User: How does a nanobody grip a site where an exposed tryptophan sits among lysine and arginine side chains, with acidic residues close by? The target is the FAD assembly factor SdhE from Abyssibacter, possibly just one domain of it.

Target sequence: MSEARMPRGRLKWLCRRGMKEHDVLFERFLALEYDQLPEAGQDAFIRLAEMDDPEVNAIFLGRMPAPDEQIRAIVDRMVQLRG

Starting nanobody: QVQLQESGGGLVQAGGSLRLSCAASGGISGILLIGWFRQAPGKEREFVAASDWSIVETYYADSVRGRFTISRDNAKNTVYLEMNSLKPEDTAVYYCAARSVVLTYSGLPEMKDFWGQGTQVTVSS

The predicted pose of the binder on its target:
Amino acid sequence: MSEARMPRGRLKWLCRRGMKEHDVLFERFLALEYDQLPEAGQDAFIRLAEMDDPEVNAIFLGRMPAPDEQIRAIVDRMVQLRG
Amino acid sequence: QVQLQESGGGLVQAGGSLRLSCAASGGISGILLIGWFRQAPGKEREFVAASDWSIVETYYADSVRGRFTISRDNAKNTVYLEMNSLKPEDTAVYYCAARSVVLTYSGLPEMKDFWGQGTQVTVSS
């Protein structure tokens, strides 16, 4: 009775990023916290992973707001896990 | 611009083996991942296997782990998918894919996926 949201291999593919700092943020969060998220949180992480690096960079730097509160929370947590 | 060319598909009986090849050219210095996806009729394209170009890591979908092996020949810029113990459910068009860094006009990096044309694999029972 499991629901396939996005297979782990495809998600790992999306999480490989062109900027090294993003690469670390996505990989660490995927490894440590993604599986523990409720459905809405997993969907938000996927939506973030599907965004292009320039947009993601602007969000992480605070130069553009996250598209919604779920993505904002994910981004904040990703930054916390970095260090 | 990354270009990918697949070969090696065909018809094989269940339990058999095939080896797919994917030759990469054009812009290959930006490739971070190269791998394989497949699409069966009426289904979404699904991940099969990938080779990380920079850290020498390979990873697989659960459905193929232990049966398929991805490898590469750096001298030829070619990635292989060795498929063993094939099952009818492995029947699909197999696509080579590369995930590559492309610099935008502003100089910021952007990830872009490049796809081959696909090669048919048919596994009969």
């Amino acid at each position: 009775m499991s629901e396939a949201r996005m297979p782990r291999g495809r998600l790992k593919w999306l999480c490989r990023r062109g900027m090294k700092e993003h690469d670390v943020l996505f990989e660490r969060f995927l490894a440590l916290e993604y599986d523990q998220l409720p459905e809405a949180g997993q969907d938000a992480f996927i939506r973030l992973a599907e965004m292009d690096d320039p947009e993601v960079n602007a969000i992480f730097l605070g130069r553009m707001p996250a598209p919604d509160e779920q993505i904002r929370a994910i981004v904040d947590r990703m930054v916390q896990l970095r260090g | 611009q990354v270009q990918l060319q697949e070969s090696g598909g065909g018809l094989v009986q269940a339990g058999g083996s095939l080896r797919l090849s994917c030759a990469a050219s054009g812009g290959i210095s930006g490739i971070l991942l190269i791998g394989w996806f497949r699409q069966a009729p009426g289904k979404e394209r699904e991940f099969v296997a990938a080779s990380d170009w920079s850290i020498v890591e390979t990873y697989y979908a659960d459905s193929v782990r232990g049966r398929f092996t991805i490898s590469r020949d750096n001298a030829k810029n070619t990635v292989y998918l060795e498929m063993n113990s094939l099952k009818p459910e492995d029947t699909a068009v197999y696509y080579c894919a590369a995930r590559s860094v492309v610099l935008t006009y502003s100089g910021l990096p952007e990830m872009k996926d490049f796809w081959g044309q696909g090669t048919q694999v048919t596994v009969s029972s």

Reply: It has to cover nonpolar surface while finding partners for the charged and polar groups it takes out of water. In the starting model, the target's W13 is surrounded by binder L33, F37, A50, A97, R99 and D113, while CDR3 also extends toward the target's M19 and P54. Numbering is sequential along each chain, rather than by an antibody scheme. All structures and binding effects here come from prediction, not from laboratory measurement.

User: With the starting nanobody as the reference, what do S54E and I55R in CDR2 do?

Reply: Computed binding goes up. Binder S54 hydrogen-bonds to the target's R16, and E54 turns that into a salt bridge. I55 has no lasting contact, whereas R55 lies along the same arginine and forms salt bridges with the target's D23 and E27. The new charge pairs plausibly outweigh the repulsion between the arginines, though the credit cannot be divided between the changes. This mutant becomes the reference.

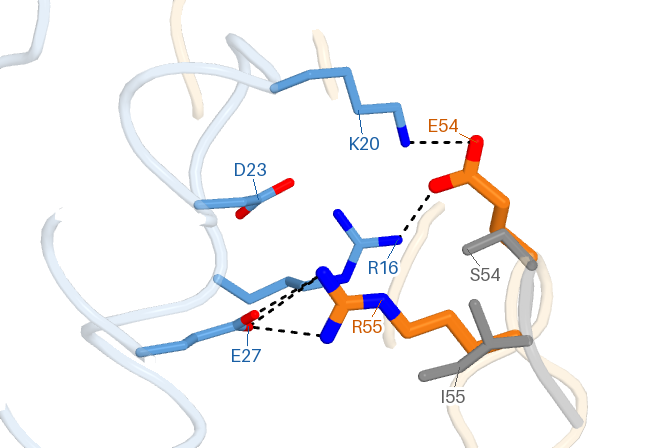
S54E and I55R near the target's R16, D23 and E27, with old side chains gray, new ones orange and target residues blue. The close-ups each come from a single predicted structure, whose polar contacts are dashed; the text counts only contacts that most of the models share.

User: What about L108M and E110S in CDR3?

Reply: The calculation favors the pair. Binder L108 only grazes the target's N57, while M108 rests against its M19 and P54. Binder E110 touches that proline but sits near the target's D52, acid against acid; neutral S110 only brushes this stretch. Better nonpolar contact and less repulsion could each contribute. Both changes enter the reference.

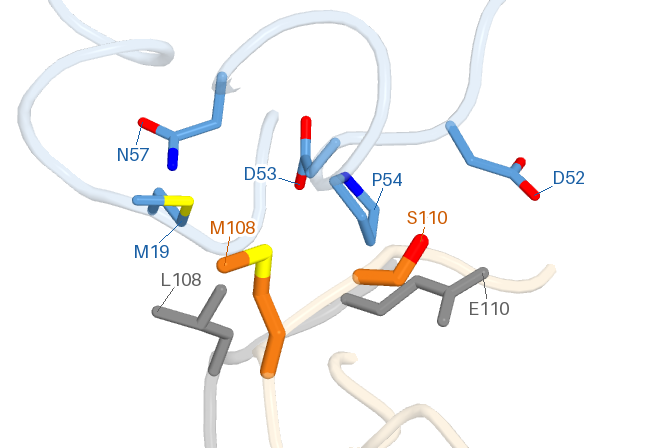
L108M and E110S with the target's M19, D52, D53, P54 and N57.

User: And L33M in CDR1?

Reply: Computed binding is essentially unchanged. Like the leucine, methionine lies against the target's W13 and R16, so either nonpolar side chain seems to serve, despite some shuffling of contacts elsewhere. The reference keeps L33.

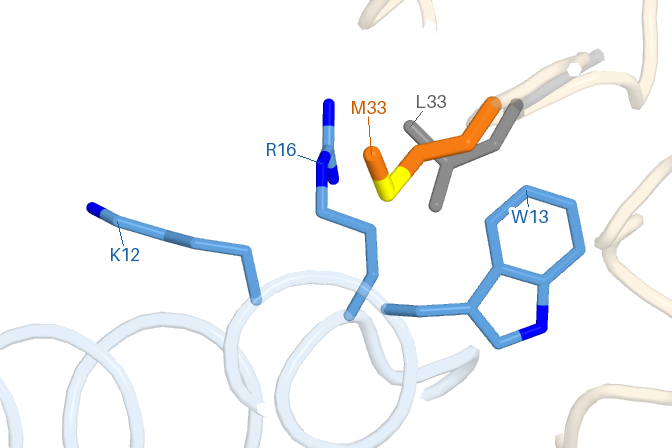
L33M beside the target's K12, W13 and R16.

User: How does L32D with A97L fare?

Reply: Computed binding goes down sharply. In the reference, binder L32 leans on the target's R16, and A97 touches its W13. The mutant cannot be placed reliably, so its contacts are unknown. Leucine may crowd the tryptophan, or aspartate may be a poor substitute for a nonpolar contact, even beside arginine. Neither change is kept.

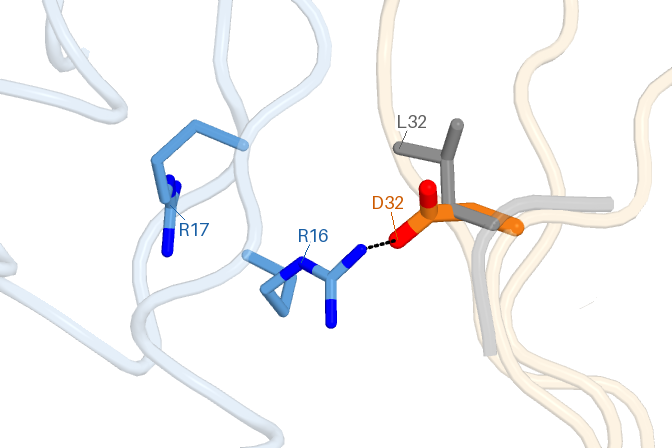
L32D near the target's R16 and R17.

User: What happens with L32K and R55I?

Reply: This mutant is disfavored by the calculation. Binder K32 still lies against the target's R16, but now brings a positive charge to it. Returning position 55 to isoleucine gives up the salt bridges to the target's D23 and E27. Added repulsion and lost attraction are both plausible costs, and the reference stands.

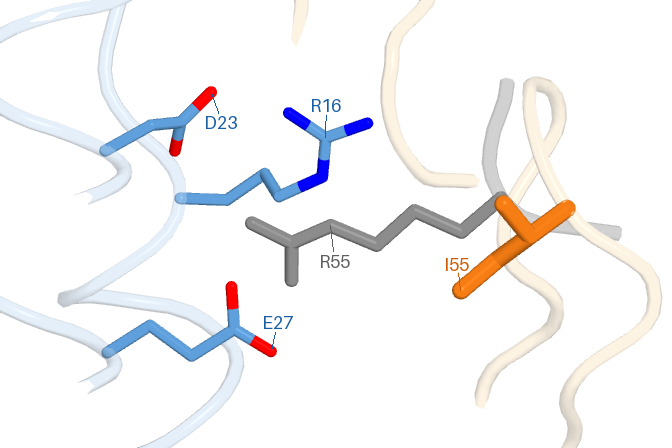
R55I with the target's R16, D23 and E27.

User: Does the binder's D52E make a difference?

Reply: Hardly any, by the calculation. The longer acid keeps the salt bridge to the target's R16. Binder E54 loses its own bridge to that arginine, while S110 gains a hydrogen bond to the backbone of the target's D53. Either acid appears workable at position 52, and the aspartate stays.

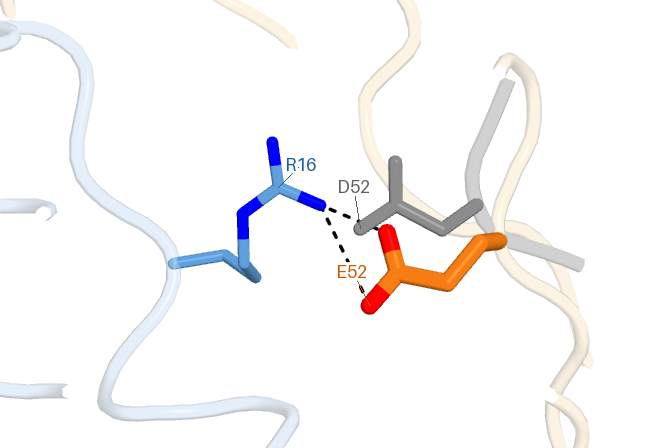
The binder's D52E beside the target's R16.

User: What about Y59R in CDR2 with R99I in CDR3?

Reply: The combination is computed to be strongly unfavorable. Binder Y59 covers the target's G9 and K12 and hydrogen-bonds to the W13 backbone. Binder R99 lies against the target's W13 and L14 and hydrogen-bonds to the backbone of both, and of R16. No dependable arrangement emerges for the mutant. Isoleucine cannot make those side-chain hydrogen bonds, which is a likely cost, but Y59R may also be responsible. Both are set aside.

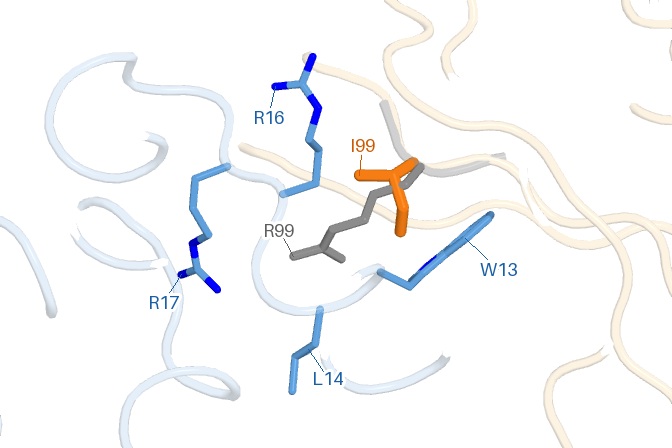
R99I, laid onto the reference pose, with the target's W13, L14, R16 and R17.

User: And D113I alone, in CDR3?

Reply: Computed binding falls steeply. Binder D113 hydrogen-bonds to the target's W13, whereas isoleucine scarcely reaches it. Binder E57 also loses its salt bridge to the target's K12, and Y59 its backbone hydrogen bond. Tryptophan is largely nonpolar, but its ring NH is a donor, and an acceptor here probably helps to position it. D113 stays.

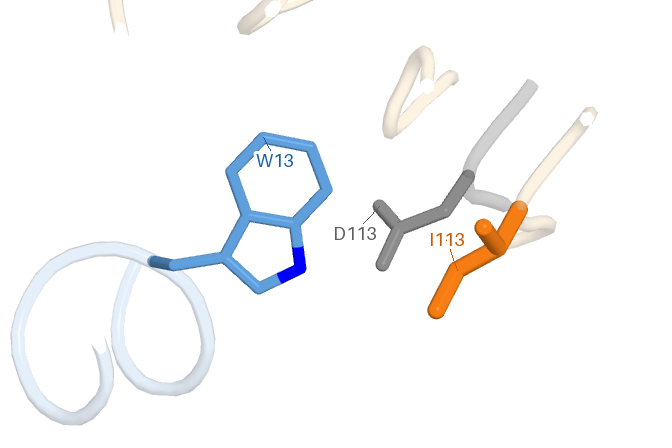
D113I next to the target's W13.

User: What if Y59R is paired with R99N?

Reply: The calculation strongly disfavors it. Binder N99 still touches the target's W13 but loses the backbone hydrogen bonds and the L14 contact, suggesting that polarity without arginine's reach is not enough. Binder R59 puts a positive charge against the target's K12, and the E57 salt bridge to that lysine disappears. The two effects cannot be separated, and the reference is unchanged.

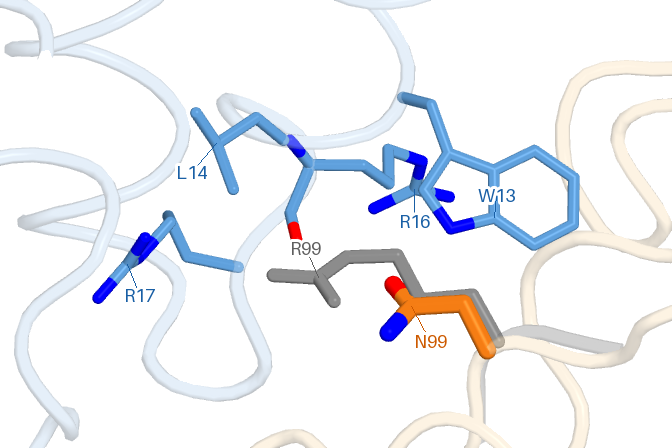
R99N with the target's W13, L14, R16 and R17.

User: And R55H together with R99I?

Reply: Computed binding goes down by a wide margin, and the model finds no trustworthy placement. Histidine is shorter than arginine and mostly neutral, so it is unlikely to keep the bridges to the target's D23 and E27. Replacing binder R99 has now accompanied large losses with or without Y59R, which points toward its backbone hydrogen bonds, although it is never changed alone. Both arginines remain.

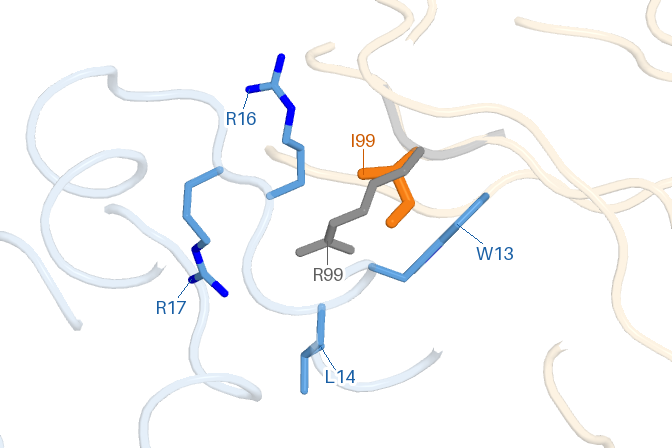
R99I, superimposed on the reference pose, near the target's W13, L14, R16 and R17.

User: What does I34A in CDR1 do?

Reply: The calculation is about neutral. Isoleucine and alanine both make only glancing contact with the target's W13, so the trimmed atoms apparently add little to the interface. The reference retains I34.

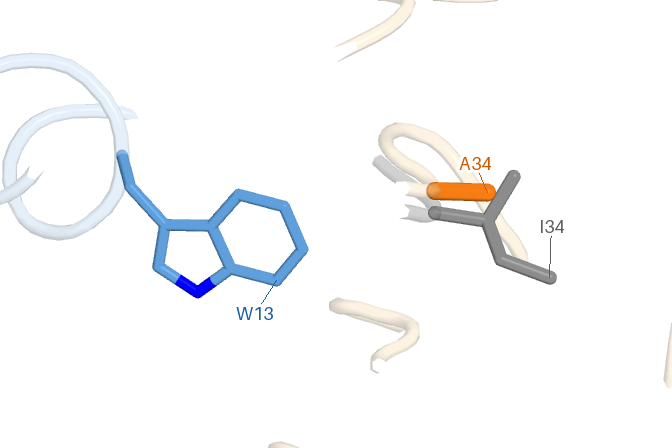
I34A near the target's W13.

User: How about A98M in CDR3?

Reply: It is computed to be favorable. Methionine, like the alanine, only skims the target's W13, so its own contacts do not explain the gain. Elsewhere, binder R99 settles against the target's R16, S110 hydrogen-bonds to the backbone of its D53, and M111 touches that same aspartate. The larger side chain may reshape or support CDR3. A98M joins the reference.

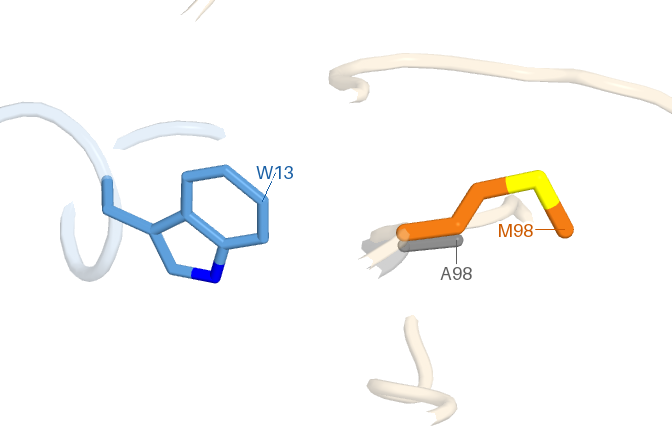
A98M near the target's W13.

User: What comes of A50I in CDR2 with M108S?

Reply: Computed binding goes down. Binder I50 keeps alanine's contact with the target's W13 and adds G9. Serine at 108, however, loses methionine's hold on the target's M19 and P54, and the S110 backbone hydrogen bond goes too. Lost nonpolar contact is one likely cost, and crowding near the tryptophan could be another. Neither change is carried forward.

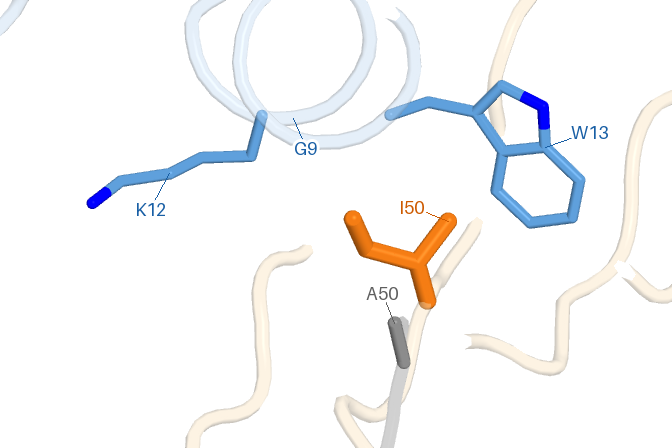
A50I with the target's G9, K12 and W13.

User: And Y59W with M111A?

Reply: This mutant is favored by the calculation. Binder W59 covers the target's G9 and K12, as tyrosine does, and adds a hydrogen bond to the G9 backbone. Binder M111 touches the target's R17 and D53; A111 keeps the R17 contact and hydrogen-bonds to D53 through its own backbone. Binder F37 and V101 gain contact with the target's R10 and G18 respectively, while M108 leaves its M19. A broad ring against the helix and a smaller residue letting CDR3 approach could both help. The pair becomes part of the reference.

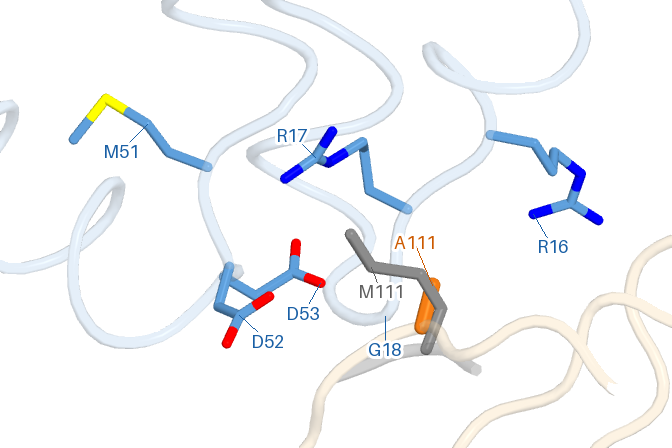
M111A among the target's R16, R17, G18, M51, D52 and D53.

User: What do L32A and L33R do together?

Reply: They are computed to be unfavorable. Binder A32 still touches the target's R16. R33 keeps leucine's contacts with the target's W13 and R16, and adds a salt bridge to E27 and a hydrogen bond to the K12 backbone. But it also sits near that lysine's positive charge, and binder D52 and R55 lose their contacts with the target's R16. The new bonds may not repay that disruption or the smaller side chain at 32. Both leucines stay.

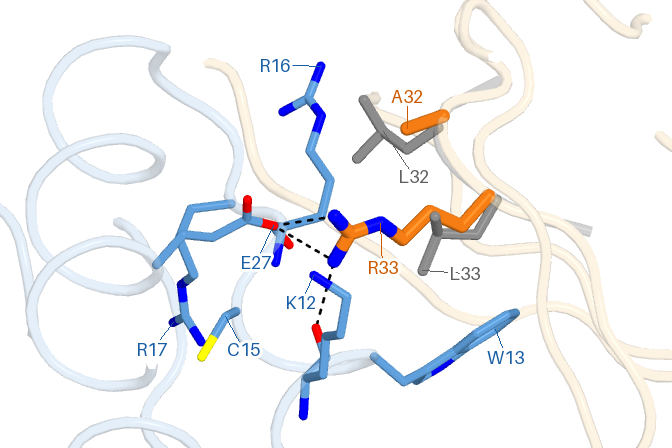
L32A and L33R with the target's K12, W13, R16 and E27.

User: What about E57V in CDR2 and K112I in CDR3?

Reply: Computed binding stays about level. Binder E57 gives up its salt bridge to the target's K12, and K112 its faint contact with the target's D52; neither replacement holds a contact. That bridge seems dispensable, perhaps because water competes for it, unless the two changes offset each other. The reference stays as it is.

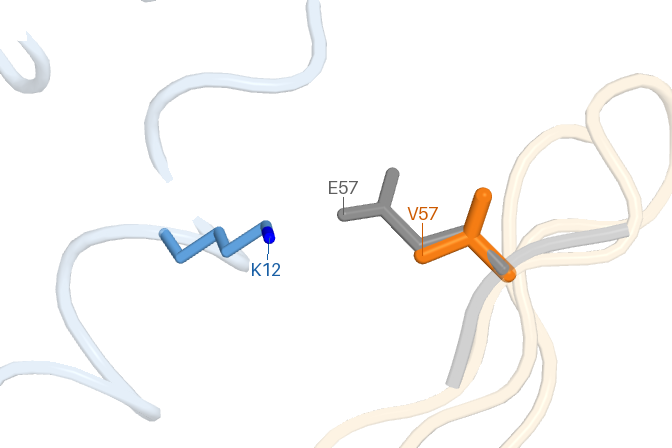
E57V near the target's K12.

User: And T104V with S110T in CDR3?

Reply: The calculation shows no real difference. Valine at 104 has a weaker contact with the target's P54 than threonine does. At 110, threonine trades serine's hydrogen bond to the target's D53 for contact with its D52 and P54. This region appears to tolerate modest swaps, and neither is adopted.

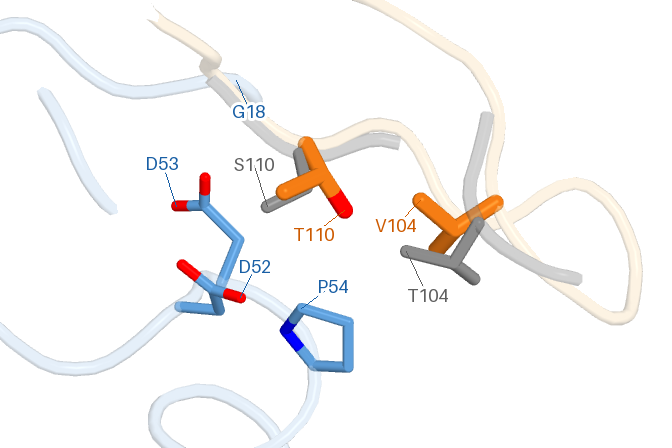
T104V and S110T by the target's G18, D52, D53 and P54.

User: How does A50F with D113L turn out?

Reply: Computed binding goes down. Binder F50 reaches the target's G9 and K12 as well as W13, but W59 loses its hydrogen bond to the G9 backbone, and R99 its contact with the target's L14. Binder L113 still touches the tryptophan but lacks aspartate's hydrogen bond. That loss echoes D113I, and bulk at 50 may displace its neighbors. The reference is kept.

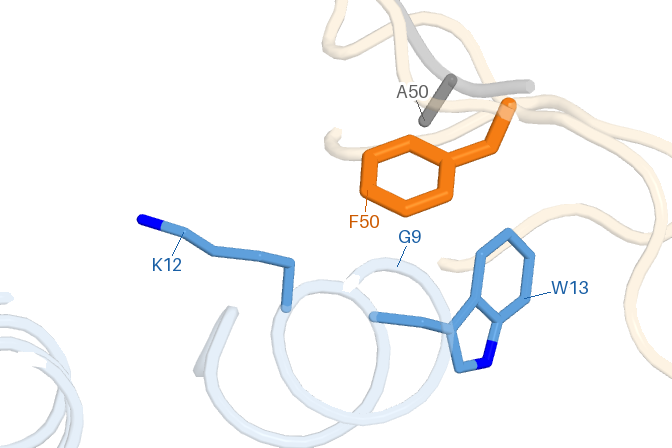
A50F with the target's G9, K12 and W13.

User: Which design is best overall?

Reply: The one carrying S54E, I55R, Y59W, A98M, L108M, E110S and M111A. Its computed binding is far above that of the start, and its interface is predicted with confidence.

Final nanobody: QVQLQESGGGLVQAGGSLRLSCAASGGISGILLIGWFRQAPGKEREFVAASDWERVETWYADSVRGRFTISRDNAKNTVYLEMNSLKPEDTAVYYCAMRSVVLTYSGMPSAKDFWGQGTQVTVSS

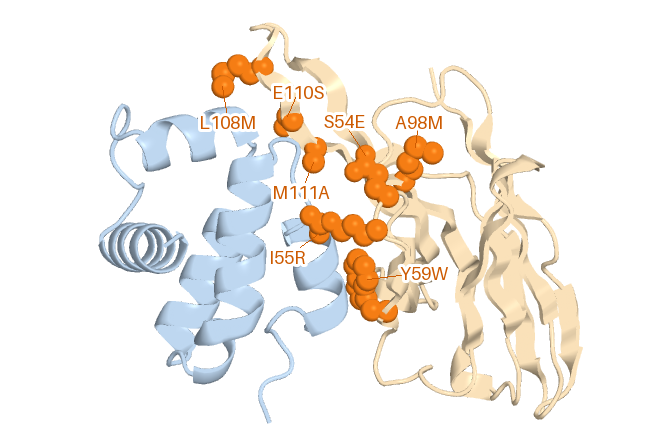
The whole final complex, with the target pale blue, the binder pale orange and side chains that differ from the start as orange spheres.

User: So what does this target want from a binder?

Reply: The predictions favor a mostly nonpolar pocket for the target's W13, lined by binder L33, F37, A50 and A97, with well-placed polar partners. D113 has the most direct support as the tryptophan's hydrogen-bond partner. R99 appears to supply a long donor to the neighboring backbone, though that evidence comes from paired changes.

Around the target's R16, they favor leucine at binder 32, acids at 52 and 54, and an arginine at 55 that reaches the target's D23 and E27. An aromatic residue at binder 59 suits the target's G9 and K12. Toward the target's D52, D53 and P54, the favored CDR3 has methionine at 108 and small neutral residues at 110 and 111, with M98 probably helping indirectly. Binder positions 34, 57, 104 and 112 look more tolerant.

The predictions argue against a nonpolar residue at binder 113. With less certainty, since the changes come in pairs, they also disfavor replacing R99, enlarging A50 or A97, keeping an acid at 110, and placing positive charges at 32, 33 or 59, beside the target's K12 and R16.